# Substitutions in a minibinder against a Chloroflexota decarboxylase

The target was 2-oxo-4-hydroxy-4-carboxy-5-ureidoimidazoline decarboxylase from Chloroflexota, possibly one domain of it.

Target sequence: MDVDTLNALPSEQFLKAIGGPLEGETWLAERVARRRPFTDRDALIAAFEDAIHTASADEKIRLLESHPELAVKVDRELSAASQREQASAGLDRLTPAEYDEFKAQNQAYRARFGFPFVICARENTKHSILAAFRERLTHDRQAEIDGGAREVFKILRLRLLDLIS

Starting binder, 85 residues: SRAEVRALIDAGERATRRAQRRLARKRRQGRPLSEEDRNLERALKVLQKHLQRLQRKFQQGDDRGVERIMQSIRILIFYARQVLR

In silico complex, binder last:
């Protein structure tokens, strides 16, 4: 799929075409759609970055809450993109001890900040993710809202690079 | 495959002709185009451009380029068919 096609679609079809990478965050896609036309893929990706960066704290928390926690059983199915991303970090091959550690870290993070831990799994390993848990638990809440939103953008950027030519 | 490429070109050309007839009819009647009609017109311009690109890339043996353009053409045909229902 190419940028010329995305520029030509009405908003409803744009949202459907781009919706997979966004995990259902329609408001984000609506803001980006209003900035069409884009000259190229980089301009489209930059518009997503800007929309995330300028989002309110509440909107950033919504983005964080829309992403599944790492290395946990979920009652609902993960998206195919999420499954591939977690597999790339080895999270589909954890020992029972590693699984318990991830579960504990997810619980500690959510207890401290009130939203899920989000990190771009395609840029990490299970070991670097656990190190990131330790470091990020020392940050203040606002730093984690902004940092988590940046991780959401990293996830989205890689998905958009896969989707858009 | 060659058959898939030919079928998609045929479907795209058919969708284009149907949409052009609808737009031409409104213009002959002196009726203003709706927002939906303007969106369709924009989509058709991109569709026609991509049909030409598909033929060129297929003749050049650019298999990755063919696959990418076919994806865009399928989206545009699907949209045009929805409007023309």
């Amino acid at each position: 799929m190419d940028v010329d096609t995305l520029n030509a679609l009405p908003s409803e079809q744009f949202l459907k075409a781009i919706g997979g990478p966004l995990e259902g965050e329609t408001w984000l896609a609506e803001r980006v759609a209003r900035r069409r036309p884009f000259t190229d893929r980089d301009a489209l990706i930059a518009a997503f970055e800007d929309a995330i960066h300028t989002a309110s704290a509440d909107e950033k928390i919504r983005l964080l809450e829309s992403h599944p926690e790492l290395a946990v059983k979920v009652d609902r199915e993960l998206s195919a993109a999420s499954q591939r991303e977690q597999a790339s970090a080895g999270l589909d091959r954890l020992t029972p001890a590693e699984y318990d550690e991830f579960k504990a870290q997810n619980q500690a993070y959510r207890a401290r900040f009130g939203f899920p831990f989000v990190i771009c799994a395609r840029e990490n390993t299970k070991h670097s993710i656990l190190a990131a848990f330790r470091e990020r638990l020392t940050h203040d809440r606002q730093a984690e809202i902004d940092g988590g939103a940046r991780e959401v953008f990293k996830i989205l950027r890689l998905r958009l690079l896969d989707l858009i030519s | 495959s060659r058959a898939e490429v030919r079928a998609l070109i045929d479907a795209g050309e058919r969708a284009t002709r149907r949409a052009q007839r609808r737009l031409a009819r409104k213009r002959r009647q002196g009726r203003p185009l709706s927002e939906e009609d303007r969106n369709l017109e924009r989509a058709l311009k991109v569709l026609q451009k991509h049909l030409q690109r598909l033929q060129r890339k297929f003749q050049q043996g650019d298999d990755r380029g063919v696959e990418r353009i076919m994806q865009s053409i399928r989206i545009l045909i699907f949209y045009a068919r929805q409007v023309l229902r």

The site combined the target's N-terminal stretch with its C-terminal tip. Binder helices 2 and 3 lay across it, with Lys49 forming a salt bridge to target Asp4 and His50 hydrogen-bonding to target Asp2 and Thr5. Nothing was measured in a lab: all structures and effects here were computed.

Each step began from the best design so far and was compared with it. Residues belong to the binder unless marked as the target's.

## Across the binding face

The first step was Q71E, in helix 3. Gln71 lay against target Met1 and hydrogen-bonded to its backbone. The variant's predicted hold on the target was about unchanged. Glu71 kept the packing without the hydrogen bond, suggesting that this bond mattered little. Gln71 stayed.

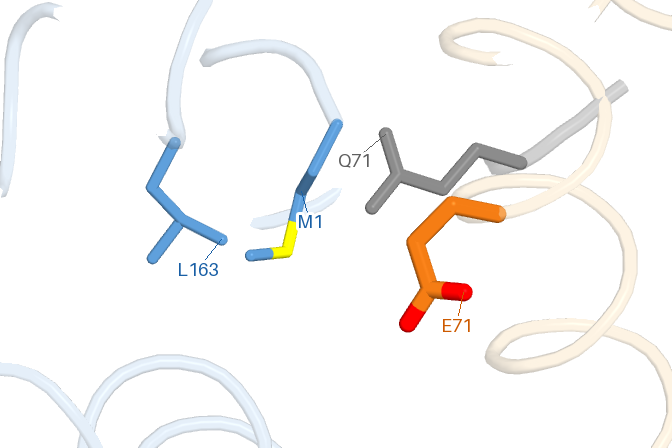
Q71E beside target Met1 and Leu163, with the old side chain gray, the new one orange and target residues blue. In every panel, a dashed line is a polar contact in that particular model; the description keeps to bonds found in a majority of the models.

A43F enlarged a helix 2 residue that only grazed target Ala8. Predicted affinity came out far behind that of the starting design. No reliable bound arrangement emerged, perhaps because a phenyl ring could not fit where a methyl group had. Ala43 was retained.

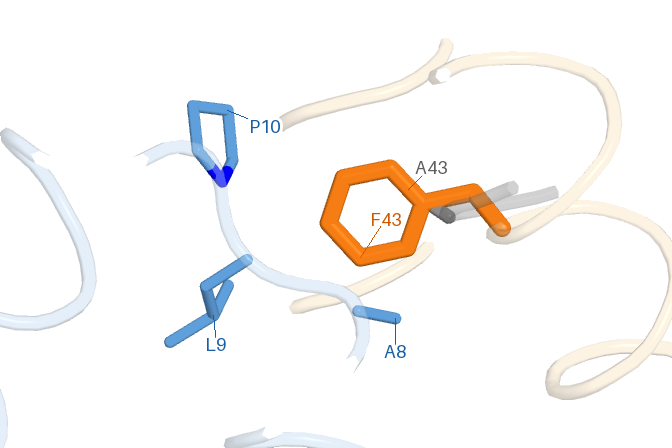
A43F with target Ala8, Leu9 and Pro10.

L76Y replaced a helix 3 leucine that rested on target Thr5. All told, the variant was predicted to bind far more weakly, and it could not be placed with confidence. A long, rigid ring with a polar tip probably suited this spot poorly, and Leu76 remained.

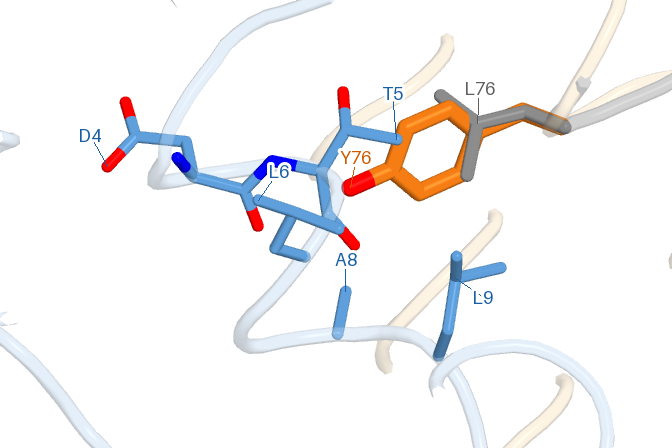
L76Y laid onto the earlier design's pose, with target Asp4, Thr5, Leu6, Ala8 and Leu9.

Q82E put a charge near the end of helix 3, where Gln82 brushed target Gln13. Carrying it, the binder was expected to bind much like the starting design. Glu82 made no lasting contact, so little seemed to depend on that light touch. The substitution was not kept.

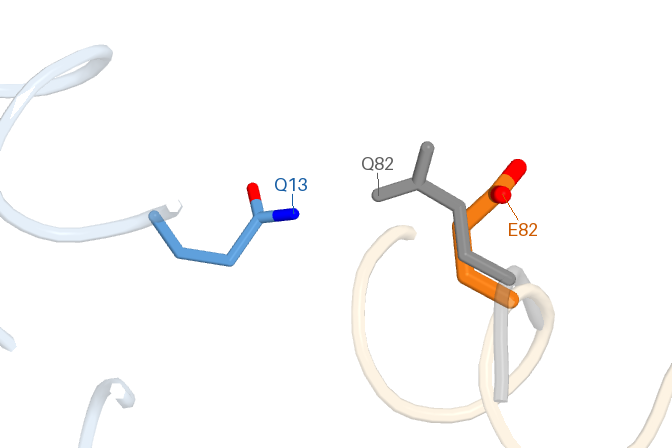
Q82E near target Gln13.

## Along helix 3

R68S shortened an arginine that leaned on target Ser165. Computed affinity increased, and this became the best design so far. Ser68 hydrogen-bonded to target Ser165 and to the backbone of target Met1, including through its own backbone, while Gln71 lost its bond to that methionine. Linking the target's chain ends probably offered more than the arginine's packing.

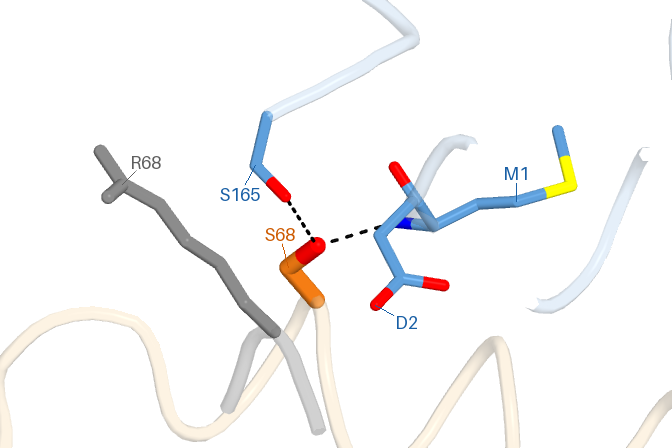
R68S with target Met1, Asp2 and Ser165.

I75T/L76F altered neighboring residues: Ile75 packed against target Met1 and Leu9, and Leu76 against target Thr5. In the prediction, the pair strongly disfavored complex formation and was dropped. No trustworthy binding geometry was found. Threonine offered less nonpolar surface, and phenylalanine may have crowded the interface as tyrosine seemed to, but the effects could not be separated.

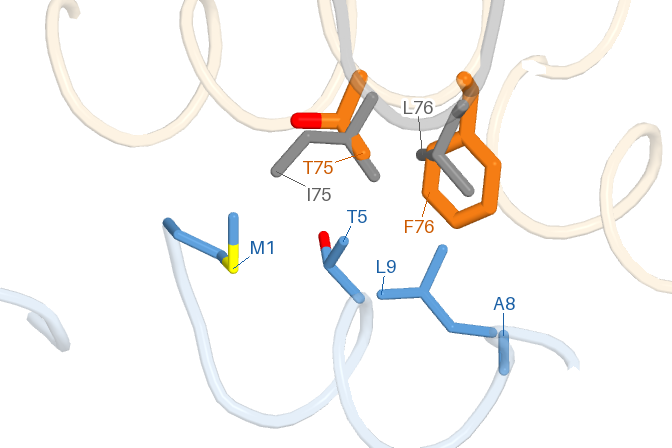
I75T/L76F with target Met1, Thr5, Ala8 and Leu9.

Y79F removed the hydroxyl from a ring lying on target Leu9, Pro10 and Gln13. The modelled grip on the target stayed about the same. Phe79 still covered target Pro10 and Gln13, though no longer Leu9, which suggested that the ring did most of the work. Tyr79 stayed.

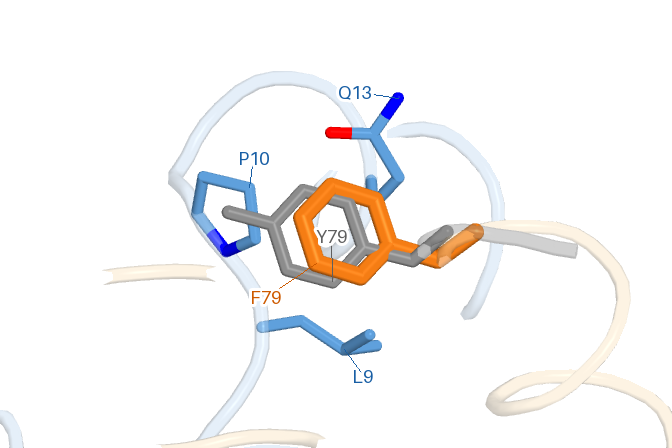
Y79F against target Leu9, Pro10 and Gln13.

S72M/L76I changed the middle of the interface. Ser72 hydrogen-bonded to the backbone of target Asp2 and to target Thr5, on which both it and Leu76 packed. Predicted affinity fell far behind the best design so far, and the pair was discarded. The bound position was uncertain. Methionine lacks serine's hydroxyl and isoleucine branches closer to the backbone than leucine, so either could have spoiled the fit.

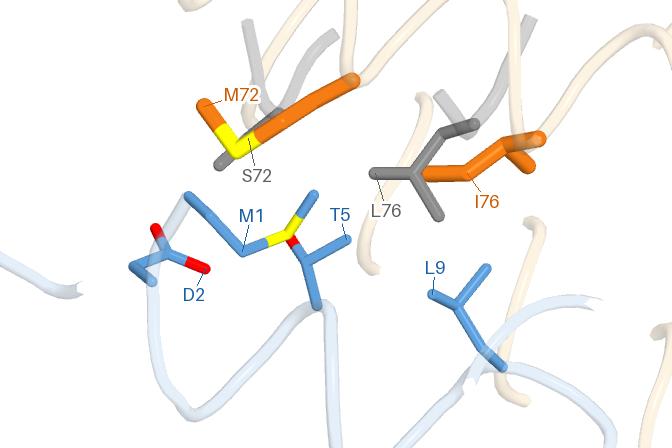
S72M/L76I with target Met1, Asp2, Thr5 and Leu9.

## Helix 2 and the surrounding surface

V46I/Q71V came next. Val46, in helix 2, sat against target Asp4 and Ala8, while Gln71 now only skimmed target Met1. Overall, the variant was predicted to bind more weakly and was set aside. Ile46 kept the same partners, Val71 packed on target Met1, and Arg53 lost a salt bridge to target Asp2. These contacts did not establish which substitution was responsible.

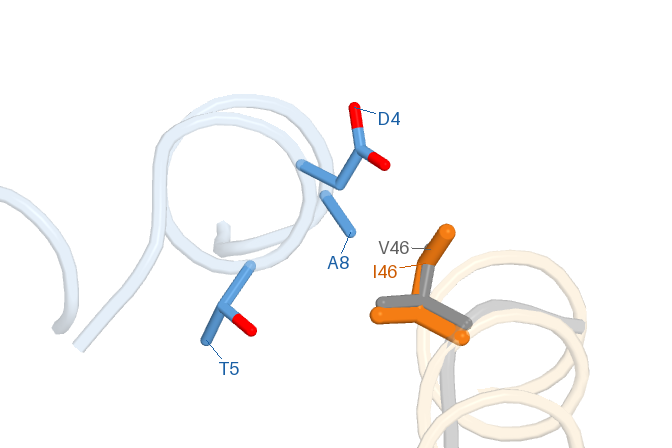
V46I near target Asp4, Thr5 and Ala8.

In R53K/Q55K/Q82L, Arg53 had that salt bridge to target Asp2, Gln55 had no stable partner, and Gln82 by now hydrogen-bonded to target Gln13. With these substitutions, the binder was expected to bind better, and all three were carried forward. Neither lysine held a target contact, and Leu82 only grazed target Gln13. The contacts did not explain the gain, but the salt bridge appeared dispensable.

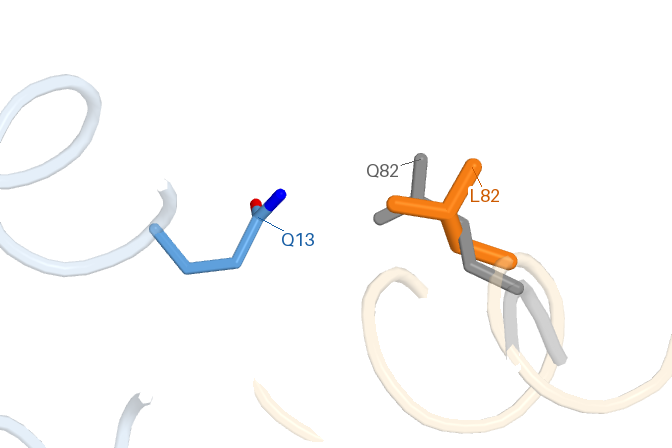
Q82L beside target Gln13.

D10R/Q60R added positive charge in helices 1 and 2, at positions with no lasting target contact. Computed affinity roughly matched the best design so far. Neither arginine found a partner, so charge this far from the site seemed to offer little. Neither was kept.

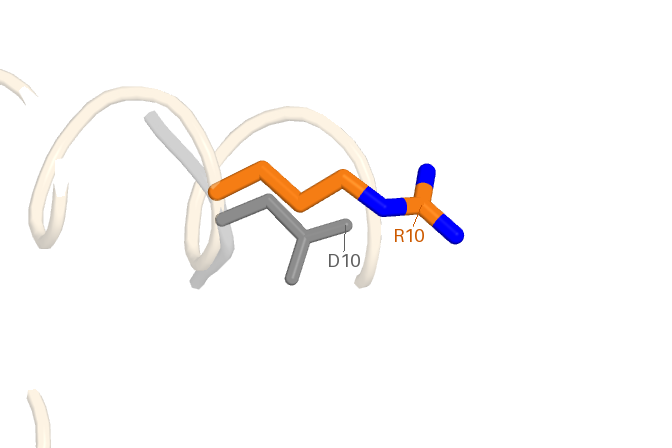
D10R, with no target residue close enough to be drawn.

A7R/Q52R changed another pair in helices 1 and 2 that did not engage the target. It was predicted to leave complex formation essentially unaffected. These arginines also made no sustained contact, the likely reason, and the design stayed as it was.

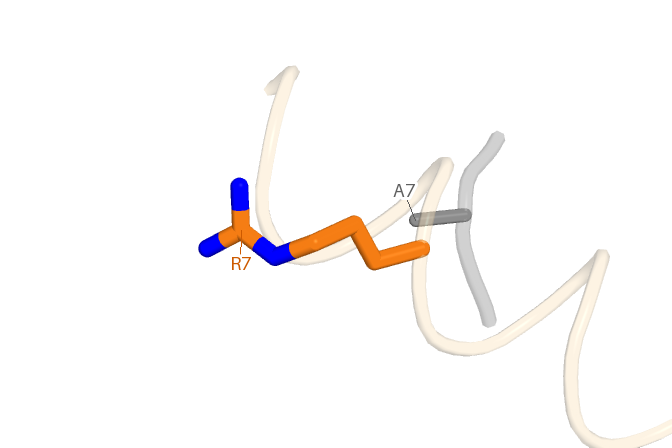
A7R, with no target residue near enough to show.

R42N/V46A shortened two helix 2 side chains. Arg42 lightly touched target Ala8, and Val46 packed against target Asp4 and Ala8. The predicted hold was far weaker, and the pair was dropped. Both new residues merely brushed target Ala8. Losing the valine's packing was the likelier cause, although it was not tested alone.

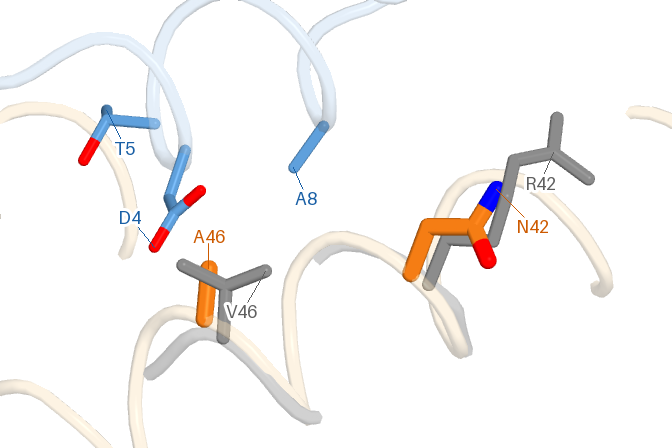
R42N/V46A with target Asp4, Thr5 and Ala8.

## The rim near target Gln13

Q29R/F78E combined a helix 1 position lacking target contacts with a helix 3 phenylalanine at the fringe of target Gln13. Predicted affinity came out ahead, making this the best design so far. Arg29 found no partner, while Glu78 formed a salt bridge with target Lys16. A polar residue may have suited this rim better than a little-used ring, but neither substitution was isolated.

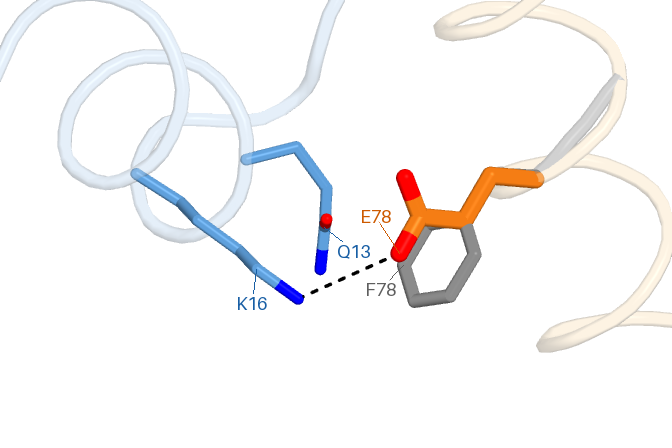
F78E with target Gln13 and Lys16.

E78K reversed the charge that paired with target Lys16. On balance, the variant was predicted to bind about as before. Lys78 had no lasting contact, so the salt bridge was probably not the source of the previous gain. Removing Phe78 or adding Arg29 remained possible explanations. Glu78 was retained.

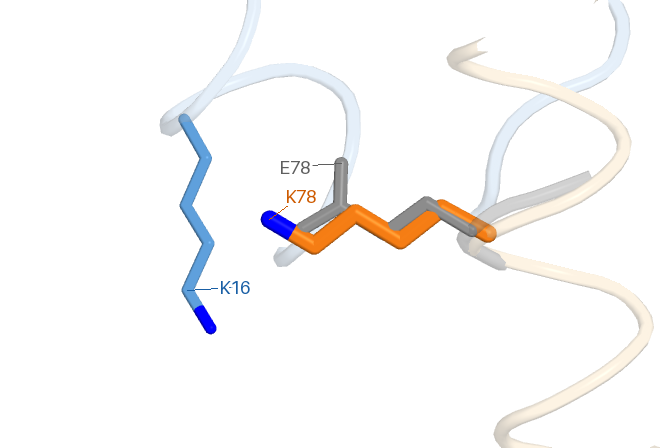
E78K near target Lys16.

## Helix 3 at the target's chain ends

S68Y replaced the serine that hydrogen-bonded to target Ser165 and the backbone of target Met1. Carrying it, the binder was expected to bind better, and it became the best design so far. Tyr68 packed against target Leu163, Ile164 and Ser165 and hydrogen-bonded to the backbone of target Asp162, while Ser72 lost its packing on target Met1. Like serine, tyrosine could bond to the target's backbone, and its ring probably helped by covering the C-terminal tip.

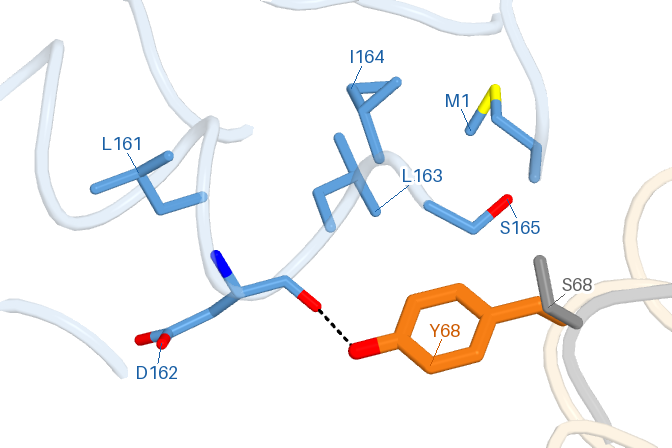
S68Y with target Met1 and the stretch from target Leu161 to Ser165.

S72K lengthened the serine that hydrogen-bonded to target Asp2 and Thr5 and nestled against the latter. Computed affinity decreased sharply, with no dependable bound arrangement, so Ser72 stayed. Lysine might seem a good partner for an aspartate, but there was probably no room for it. The earlier methionine variant fitted the same reading.

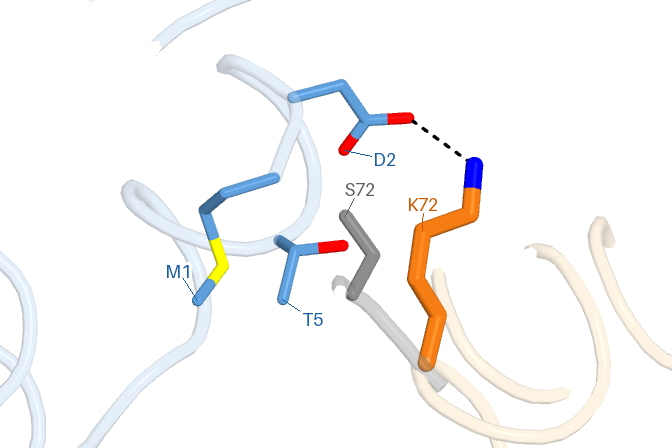
S72K with target Met1, Asp2 and Thr5.

R42A/Y68S/I75V trimmed three side chains. Arg42 grazed target Ala8, Tyr68 covered the target's C-terminal tip, and Ile75 packed against target Met1 and Leu9. The combination was predicted to disfavor complex formation and was not kept. Ala42 made no lasting contact, Ser68 regained its earlier hydrogen bonds, and Val75 reached only target Leu9. Ser72 also lost its bond to the side chain of target Asp2. Giving up Tyr68 probably contributed, since serine had already been compared with it alone.

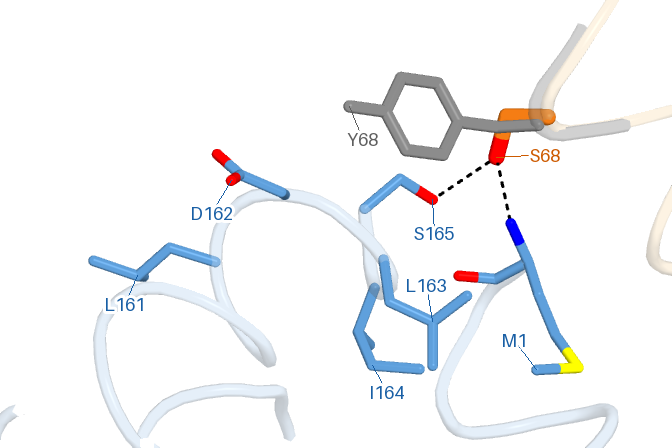
Y68S with target Met1 and target Leu161 through Ser165.

## The whole interface

The best design overall carried Q29R/R53K/Q55K/R68Y/F78E/Q82L. It was predicted to bind far better than the starting design, with a confidently modelled interface.

Final sequence: SRAEVRALIDAGERATRRAQRRLARKRRRGRPLSEEDRNLERALKVLQKHLQKLKRKFQQGDDRGVEYIMQSIRILIEYARLVLR

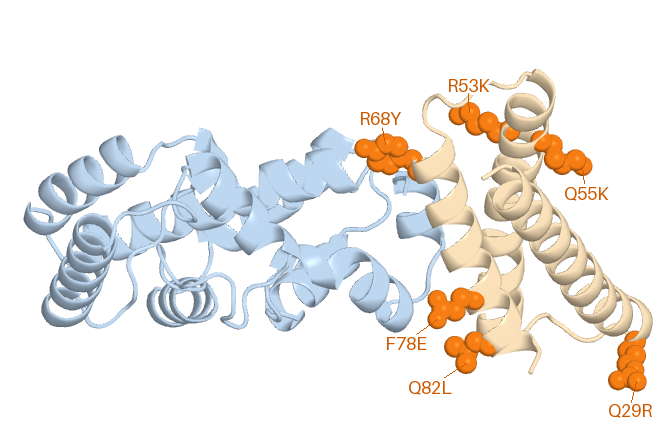
The final complex, with the target pale blue, the binder pale orange and side chains that differ from the start as orange spheres.

The predictions favored a close fit around target Thr5, with a small hydrogen-bonding serine at binder position 72 and leucine at 76. Medium-sized nonpolar residues flanked them: Val46 against target Asp4, and Ile75 against target Met1 and Leu9. Lys49 and His50 supplied polar contacts to target Asp2, Asp4 and Thr5, and Asn39 packed on target Pro10, though none of the three was varied.

Aromatic rings were favored toward the edges. Position 79 accepted tyrosine or phenylalanine over target Pro10 and Gln13. At position 68, tyrosine's mix of packing and backbone hydrogen bonding gave the clearest gain traceable to one residue.

The predictions argued against bulk at positions 43, 72 and 76 and, less certainly because other substitutions came along, against shrinking Val46 or Ile75. They gave little reason to pursue salt bridges at positions 53 and 78, or to add charge far from the site.